The target is the plant O-methyltransferase dimerisation domain-containing protein from Bacteroidota, possibly one domain of a longer chain.

Target sequence: METKALQPTPAAILQMGTGFWTSKVLLTAVQFELFTQLVKQPNQTAKDIKSKLDLKCTDRNTYDFLDCLSALGFLNREGLLETSRYSNTIDTGVFLDKAKLSYIRGLLEMQNEQGWNVWAKLDQGLKTGLIQHDVKNNG

The binder is a 91-residue minibinder built mainly from four helices.

Starting binder sequence: HNSDVNFSEEAKENLREYVRKMKRVVKAGKEYLASLGDPELAEKKREELADAAEDLFGIPAGLASLLFSRPYVERLIKELEDIVENWEKLL

Here is the predicted structure of the unmutated complex.
């Protein structure tokens, strides 16, 4: 790289500051047991998956959810558009399938259920120095 | 059996490293919970738990330590113990 002047770009800031939604996409797929479903029947279309998971959203919502997982490296995708077929990666088939002893789903469910709410209080922890507690609003 | 994966020796060694780190968090978490009646000791044990959690998850210890309430640590211990128990059957 030559001496081209450093120019500001928002790219890394936008990626990091909005990155929580990509974690939520993964945690949602874990909650739905998507990866176990794909071990039972690999190479499913989005319509197959939508039906098996009883998703009431649009077909487009389902495509974008699965394509996001694929882009993040958690699914393999073959084919084009609505005919694409999705399968587990080696990692997700091994570590996120409920039937496997290698399964780590419980740790991820903990993050989705408790960790998310506790980390939302980081600002209070830093301002006060007090240990933050998860306050559930499931009343 | 049919629910398990046959790991290479390299993959097993990687998983053994995670198990060592998980056990460190579990031990530090239990010691922290046992120390809660002694504020000075609890602070020290919380820092040790935070260091162990940073080693396992990459979470900065100084941030994670602000989040170690009793119920959060109890859940963390439970989930890590479950993983360790199952993974040791594979290793």
């Amino acid at each position: 790289m030559e001496t081209k002047a450093l120019q500001p770009t928002p790219a890394a800031i936008l990626q990091m500051g909005t990155g929580f939604w990509t974690s939520k996409v993964l945690l949602t797929a874990v909650q739905f047991e998507l990866f176990t479903q794909l071990v039972k029947q690999p190479n499913q279309t989005a319509k197959d998956i939508k039906s098996k998971l009883d998703l009431k959203c649009t077909d487009r919502n389902t495509y974008d959810f699965l394509d996001c997982l694929s882009a993040l490296g958690f699914l393999n995708r073959e084919g084009l558009l609505e005919t694409s077929r999705y399968s587990n990666t080696i990692d997700t088939g091994v570590f996120l399938d409920k039937a496997k002893l290698s399964y780590i789903r419980g740790l991820l469910e903990m993050q989705n259920e408790q960790g998310w709410n506790v980390w939302a209080k980081l600002d209070q922890g830093l301002k006060t120095g007090l240990i933050q507690h998860d306050v559930k609003n499931n009343g | 059996h049919n629910s398990d994966v046959n790991f290479s020796e390299e993959a097993k060694e990687n998983l053994r490293e995670y198990v060592r780190k998980m056990k460190r968090v579990v031990k530090a978490g239990k010691e922290y919970l046992a120390s809660l009646g002694d504020p000075e000791l609890a602070e020290k044990k919380r820092e040790e738990l935070a260091d162990a959690a940073e080693d396992l998850f990459g979470i900065p210890a100084g941030l994670a330590s602000l989040l170690f309430s009793r119920p959060y640590v109890e859940r963390l211990i439970k989930e890590l113990e479950d993983i360790v128990e199952n993974w040791e059957k594979l290793l």

Every structure and every verdict here is computed: a prediction model's view of the interface, not a laboratory assay, decides how each mutant is labelled. Whether any of these proteins really binds is unknown.

In the starting model, the binder covers a largely nonpolar surface of the target with polar residues at its edges. Val5 and Phe7, in the binder's N-terminal loop, lie against the target's Val94 and Phe95. Helix 3 brings Leu63 and Leu67 to the target's Trp119. Helix 4 runs past the target's Met110, Leu107 and Leu101: its Tyr72 hydrogen-bonds to Gln111, its Arg75 forms a salt bridge with Glu113, and its Trp87 rests on Phe95, Ser102 and Ile104. This design is the first parent sequence.

The first mutant is R75K + W87Q, both in helix 4. Binding-wise, the double mutant is predicted to be impaired. Lys75 still packs on the target's Met110 and Gln114, but the salt bridge to Glu113 and the hydrogen bond to Gln114 are gone. Gln87 keeps Trp87's hydrogen bond to the backbone of Ser102 but loses Phe95 and Ile104. The smaller, polar glutamine probably covers this nonpolar patch less well, though the two mutations' effects cannot be separated. The parent sequence stays.

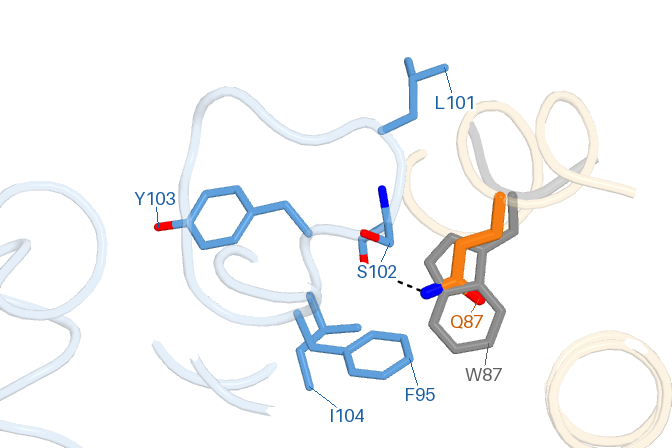
Close-up of W87Q near the target's Phe95, Leu101, Ser102, Tyr103 and Ile104, with the old side chain in gray, the new one in orange and the target residues in blue. The close-ups each come from a single predicted structure, whose polar contacts are dashed; the discussion ignores those that don't recur across predictions.

The next mutant is F7E + L63V + E79N, in the N-terminal loop, helix 3 and helix 4. In silico, its affinity declines relative to the parent sequence. Phe7 packs on the target's Val94 and Phe95; Glu7 touches nothing lastingly, plausibly because a charged side chain suits that nonpolar pair poorly. Val63 keeps Trp119 and Leu122, while Asn79 exchanges Met110 for Leu107 and keeps Gly106. The loss cannot be assigned to one mutation, and the parent sequence is retained.

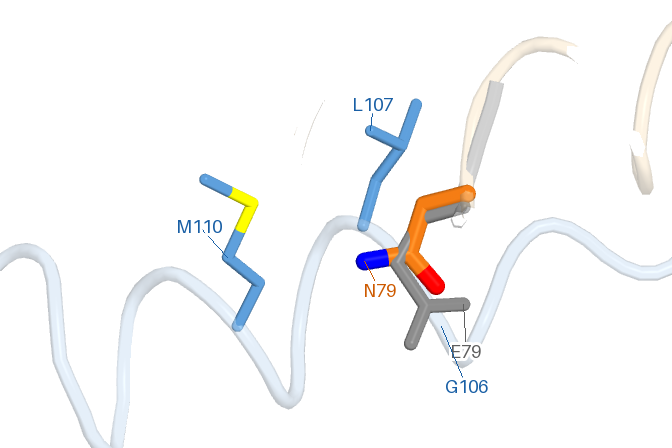
Close-up of E79N with the target's Gly106, Leu107 and Met110.

Here is what Y32W + F68G, in helices 1 and 3, is predicted to do to this binder: it raises affinity. Trp32 only grazes the target's Ile131, just as Tyr32 does. Phe68 also merely grazes Ile131, whereas Gly68 forms a backbone-to-backbone hydrogen bond with Gln132. Nearby, Leu67 gains Leu122 and Tyr72 gains Val118. Removing the bulky Phe68 may let the helix sit closer, but no variant separates the pair. This mutant becomes the parent sequence.

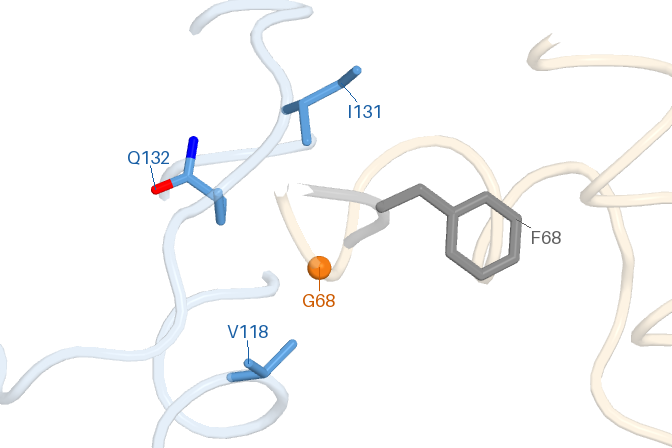
Close-up of F68G with the target's Val118, Ile131 and Gln132.

If V5L + L66D + L67M were made, in the N-terminal loop and helix 3, binding would probably be untouched, according to the model. Leu5 keeps Val94 and Lys100 of the target. Asp66 gives up Gly125, Leu126, Gly129 and a backbone-to-backbone hydrogen bond with Gln132, and packs on Val118 instead. Met67 loses all of Leu67's lasting contacts. The contacts do not explain why so much rearrangement costs so little. The parent sequence is unchanged.

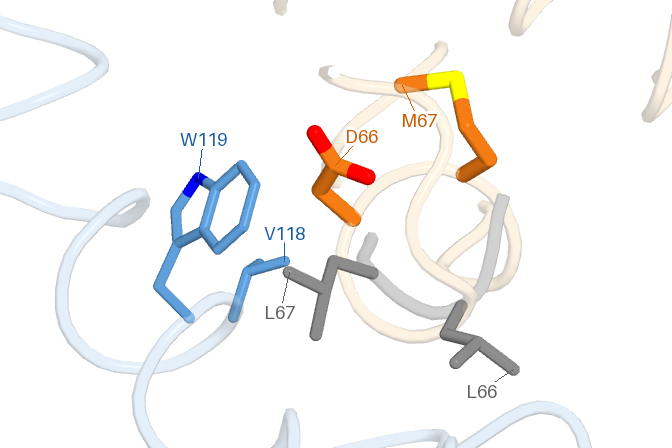
Close-up of L66D and L67M with the target's Val118 and Trp119, the old binder laid onto the new pose.

The mutant V5L + A34E pairs the N-terminal loop with helix 1. Binding-wise, it is predicted to be unchanged. Leu5 again packs on the target's Val94 and Lys100, as Val5 does; both side chains are nonpolar and similar in size, which probably explains the tolerance. Position 34 has no lasting target contact as either alanine or glutamate. Phe7 loses Phe95, without a visible penalty. The parent sequence stays.

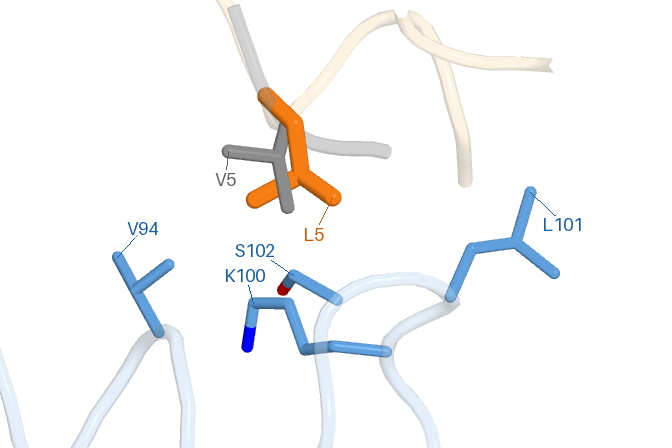
Close-up of V5L with the target's Val94, Lys100, Leu101 and Ser102.

Next comes N2T + L67F + L76P, spanning the N-terminal loop, helix 3 and helix 4. In silico, the mutant's affinity declines relative to the parent sequence. The backbone hydrogen bond from residue 2 to the target's Lys100 disappears. Phe67 keeps all of Leu67's partners and adds Lys121. Pro76 still packs on Met110, but nearby Tyr72 loses Met110 and its hydrogen bond to Gln111. Proline fits poorly inside a helix, a possible cause, though the mutations are not separated. The parent sequence carries on.

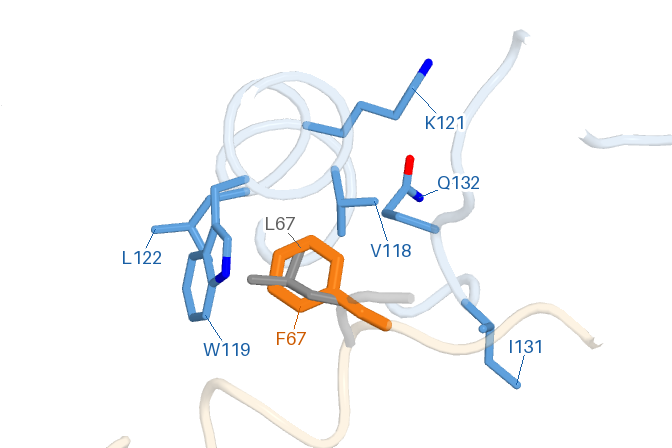
Close-up of L67F with the target's Val118, Trp119, Lys121, Leu122, Ile131 and Gln132.

Here is what E79I + K89P + L90I, all in helix 4, is predicted to do: it lowers affinity. Ile79 keeps the target's Gly106 and adds Leu107 and Met110. Ile90 holds Leu101 and Ser102 as Leu90 does. Pro89, however, loses Lys89's packing on Leu101. That lost contact may contribute, but the combination leaves the cause open. The parent sequence is kept.

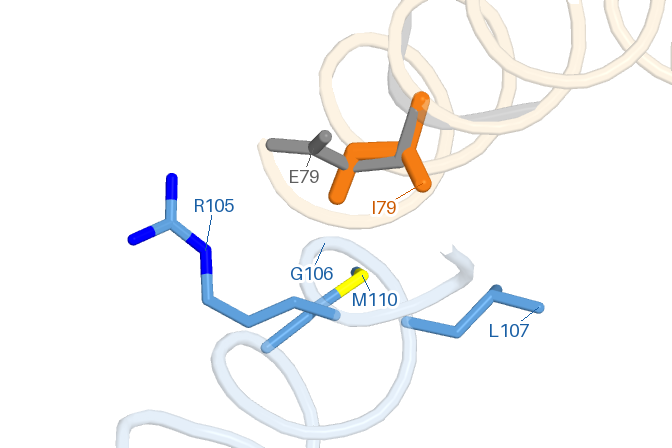
Close-up of E79I with the target's Arg105, Gly106, Leu107 and Met110.

If D4E + W87I were made, in the N-terminal loop and helix 4, binding would probably be compromised, the model suggests. Glu4 grazes the target's Lys100 much as Asp4 does. Ile87 keeps only Ser102, losing Phe95 and the side chain's hydrogen bond to the backbone of Ser102. Isoleucine is nonpolar but lacks tryptophan's broad aromatic surface and its polar group, so position 87 is the likelier source of the loss. The parent sequence remains.

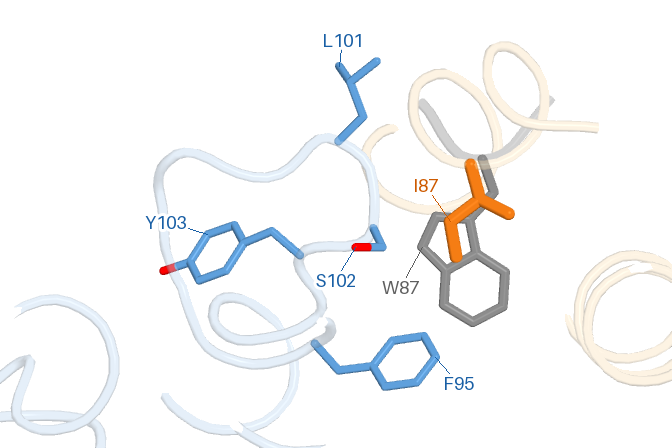
Close-up of W87I with the target's Phe95, Leu101, Ser102 and Tyr103.

The mutant N2D + Y72F + L76D changes the N-terminal loop and two helix 4 positions. Binding-wise, it is predicted to be impaired. Asp2 lacks the backbone hydrogen bond to the target's Lys100. Phe72 retains Met110, Gln114 and Val118 but, without tyrosine's hydroxyl, loses the hydrogen bond to Gln111. Asp76 still packs on Met110, where a charge is probably less welcome than leucine. Any of the three may matter, and the parent sequence stands.

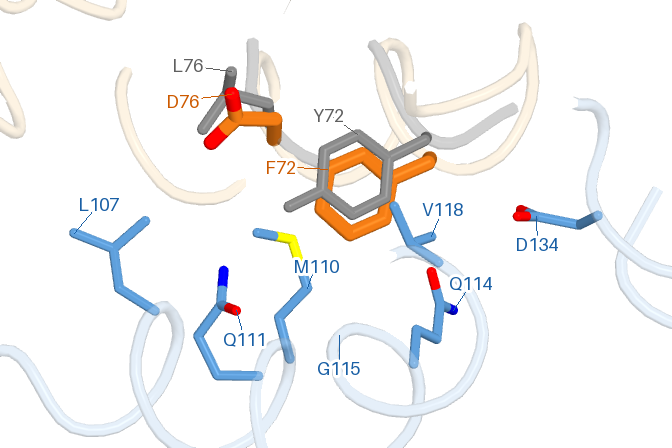
Close-up of Y72F and L76D with the target's Leu107, Met110, Gln111, Gln114, Gly115, Val118 and Asp134.

Next is D4R + Y72G + N86L, in the N-terminal loop and helix 4. In silico, affinity declines sharply relative to the parent sequence. The model no longer places the binder reliably, so new contacts cannot be read. In the parent, Tyr72 packs on the target's Met110, Gln114 and Val118 and bonds to Gln111, while Asn86 packs on Leu101. Glycine removes a large aromatic side chain, a plausible contributor, but the blame is shared among three mutations. The parent sequence is unchanged.

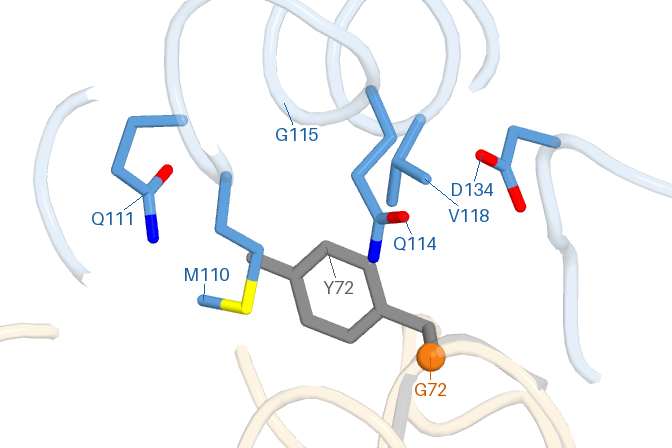
Close-up of Y72G with the target's Met110, Gln111, Gln114, Gly115, Val118 and Asp134.

Here is what L67M + R75W, in helices 3 and 4, is predicted to do: it lowers affinity. Met67 keeps Leu67's contacts with the target's Val118, Trp119, Leu122 and Gln132. Trp75 packs on Met110, Glu113 and Gln114, more neighbours than Arg75 has in this parent, yet it carries no charge to pair with Glu113. That lost salt bridge is the likelier cost, since Met67 changes so little. The parent sequence is retained.

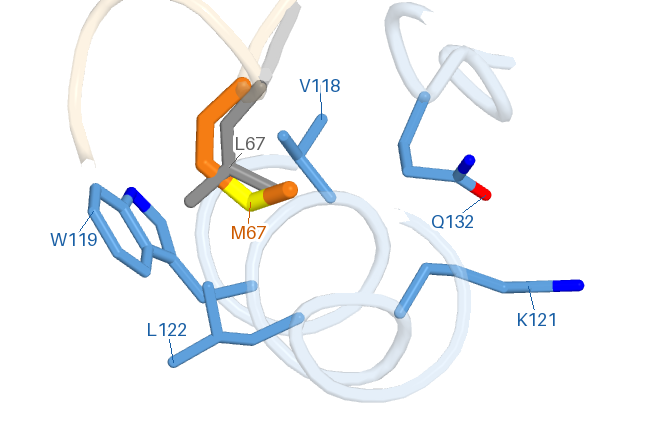
Close-up of L67M with the target's Val118, Trp119, Lys121, Leu122 and Gln132.

If L63K + L67I + E79R were made, in helices 3 and 4, binding would probably be badly compromised, in the model's estimate. The whole pose shifts. Lys63 and Ile67 have no lasting target contact, and Phe7 loses Phe95. Arg79 gains Met110 and a salt bridge with Glu109, which does not rescue the mutant. A charged lysine is probably ill suited to the nonpolar surroundings of Leu63, but the shift prevents a clean assignment. The parent sequence stays.

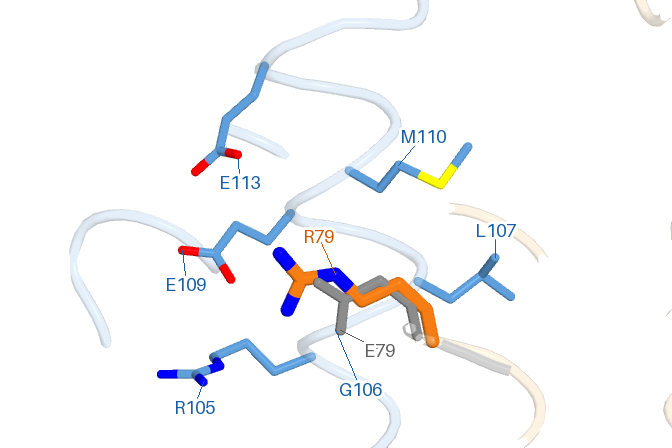
Close-up of E79R with the target's Arg105, Gly106, Leu107, Glu109, Met110 and Glu113.

The mutant P39E + L66D + E79V touches helices 2, 3 and 4. Binding-wise, it is predicted to be improved. Position 39 has no lasting target contact before or after. Asp66 again exchanges its glycine-lined surroundings and backbone hydrogen bond for packing on the target's Val118. Val79 keeps Gly106 and adds Leu107, a nonpolar match that may help, although Ile79 makes the same contact in a weaker combination. Ile59 and Leu67 lose Trp119, so the contacts alone do not account for the gain. This mutant becomes the parent sequence.

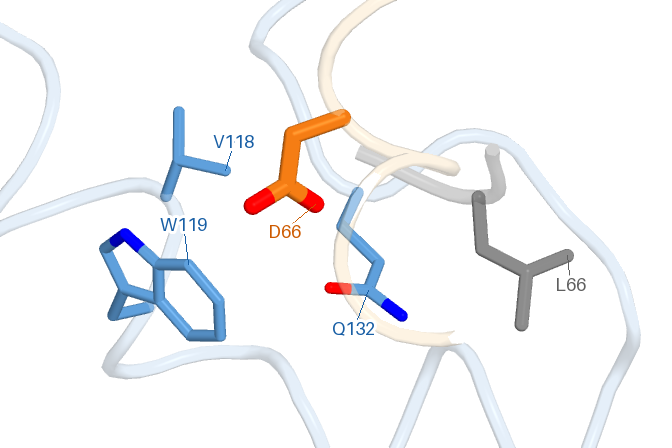
Close-up of L66D with the target's Val118, Trp119 and Gln132, the old binder laid onto the new pose.

Next comes G62S + L67M, both in helix 3. In silico, the mutant's affinity is on par with the parent sequence. Ser62 just grazes the target's Gln132, where Gly62 makes no contact. In this parent, Leu67 has no lasting target contact, and neither does Met67. With so little at stake on either side, a neutral prediction is unsurprising. The parent sequence stays.

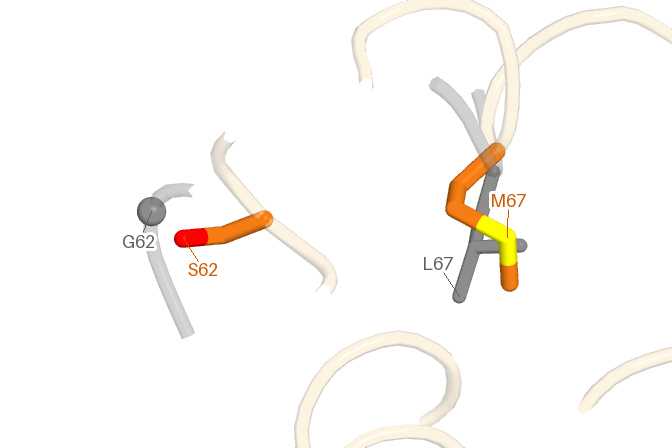
Close-up of L67M and G62S, with no target residue close enough to be drawn.

Here is what R75M + V79P + K89R, all in helix 4, is predicted to do: it lowers affinity by a wide margin. Met75 still packs on the target's Met110 and Gln114 but loses the salt bridge to Glu113 and the hydrogen bond to Gln114. Pro79 keeps Gly106 and Leu107, while Arg89 only grazes Leu101. Tyr72 loses Met110 and Gln111. The missing charge at position 75 probably contributes, alongside a proline within the helix. The parent sequence is kept.

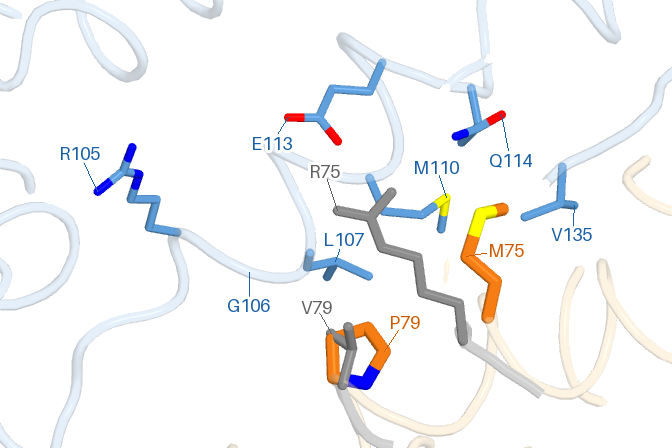
Close-up of R75M and V79P with the target's Arg105, Gly106, Leu107, Met110, Glu113, Gln114 and Val135.

If R46E + R75T + L90Q were made, in helices 2 and 4, binding would probably be strongly compromised, the model indicates. Position 46 has no lasting target contact either way. Thr75 keeps only Met110, losing Gln114 and the salt bridge to Glu113; it is shorter than arginine and uncharged. Gln90 keeps the target's Leu101 but loses Ser102. Positions 75 and 90 may both contribute. The parent sequence remains.

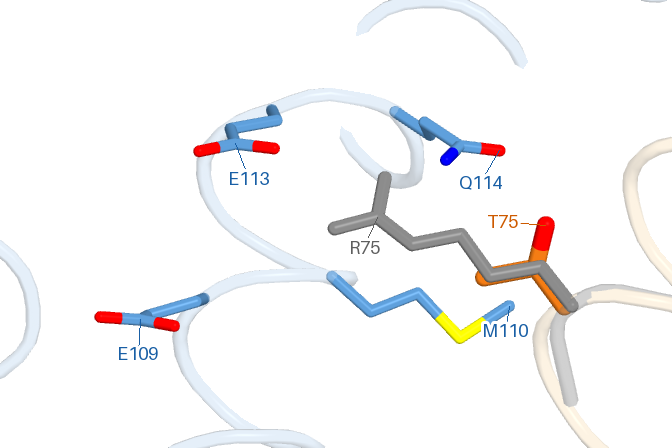
Close-up of R75T with the target's Glu109, Met110, Glu113 and Gln114.

The mutant F7Q + F57L pairs the N-terminal loop with helix 2. Binding-wise, it is predicted to be severely impaired. Gln7 loses both Val94 and Phe95 of the target, and Leu57 only grazes Leu107, on which Phe57 packs. Val5 also loses Lys100. Both mutations remove an aromatic ring from a nonpolar contact, a reasonable explanation for the loss, though their shares are unknown. The parent sequence stands.

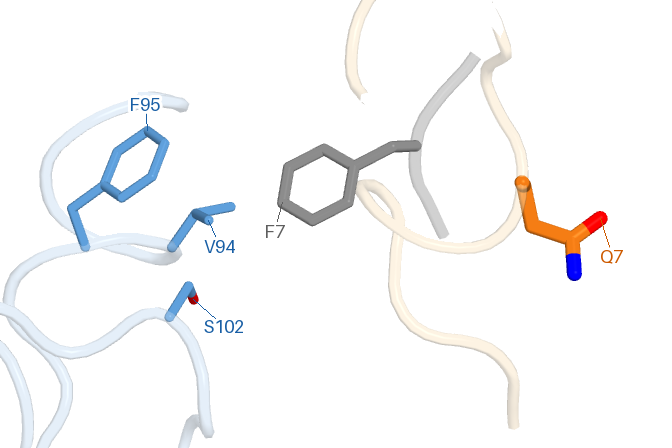
Close-up of F7Q with the target's Val94, Phe95 and Ser102.

Next is V5L + L67M, in the N-terminal loop and helix 3. In silico, the mutant's affinity is on par with the parent sequence. Leu5 keeps the target's Lys100 but loses Val94. Met67 gains Val118 and Trp119, Asn2 gains Leu101, and Phe7 loses Phe95. These gains and losses may offset one another, as all the swapped side chains are nonpolar. The parent sequence is unchanged.

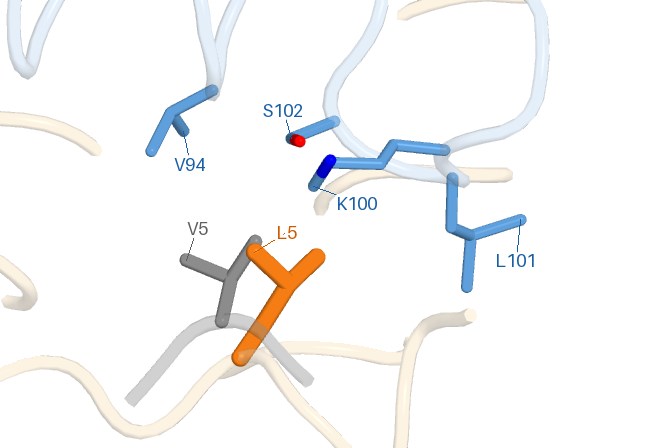
Close-up of V5L with the target's Val94, Lys100, Leu101 and Ser102.

The best design overall is therefore the starting binder carrying Y32W, F68G, P39E, L66D and E79V, and it is predicted to be far better than the start.

Final binder sequence: HNSDVNFSEEAKENLREYVRKMKRVVKAGKEWLASLGDEELAEKKREELADAAEDLFGIPAGLASDLGSRPYVERLIKVLEDIVENWEKLL

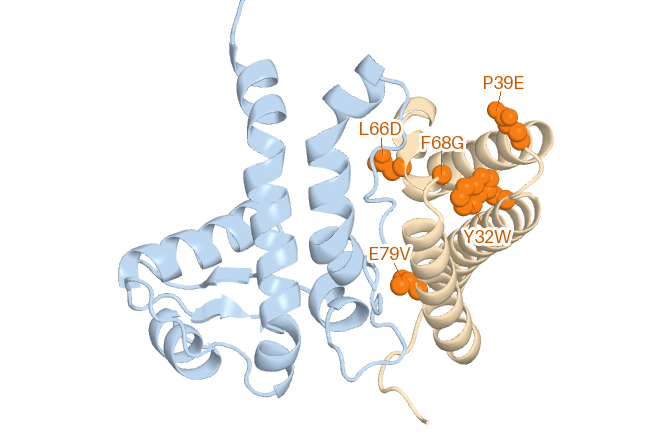
The whole final complex, with the target in pale blue, the binder in pale orange and the side chains that differ from the start as orange spheres.

What the predictions favor is a binder that meets this target's nonpolar surface with aromatic and aliphatic side chains and reserves charge for a matching partner. Position 87 is best served by tryptophan, which combines packing on the target's Phe95 with a hydrogen bond to the backbone of Ser102; glutamine and isoleucine both appear in weaker mutants. Position 75 favors arginine opposite Glu113: lysine, tryptophan, methionine and threonine all lose the salt bridge, and every mutant carrying them is predicted to be worse. Position 72 favors tyrosine, which packs on Met110 and bonds to Gln111. Position 7 favors phenylalanine against Val94 and Phe95, with glutamate and glutamine best avoided. All of these changes come in combinations, so each lesson is a strong suggestion rather than proof.

Elsewhere the target seems more forgiving. Position 5 accepts valine or leucine, and position 67 accepts leucine or methionine. Position 66 tolerates aspartate, and position 79 may suit valine near Leu107, though isoleucine there does not rescue a weaker combination. At position 68, glycine accompanies an improvement, but Y32W comes with it. Prolines within helix 4, at positions 76, 79 and 89, appear only in weakened mutants and are prudent to avoid, as is a charge at position 63 or 76, where leucine faces nonpolar parts of the target.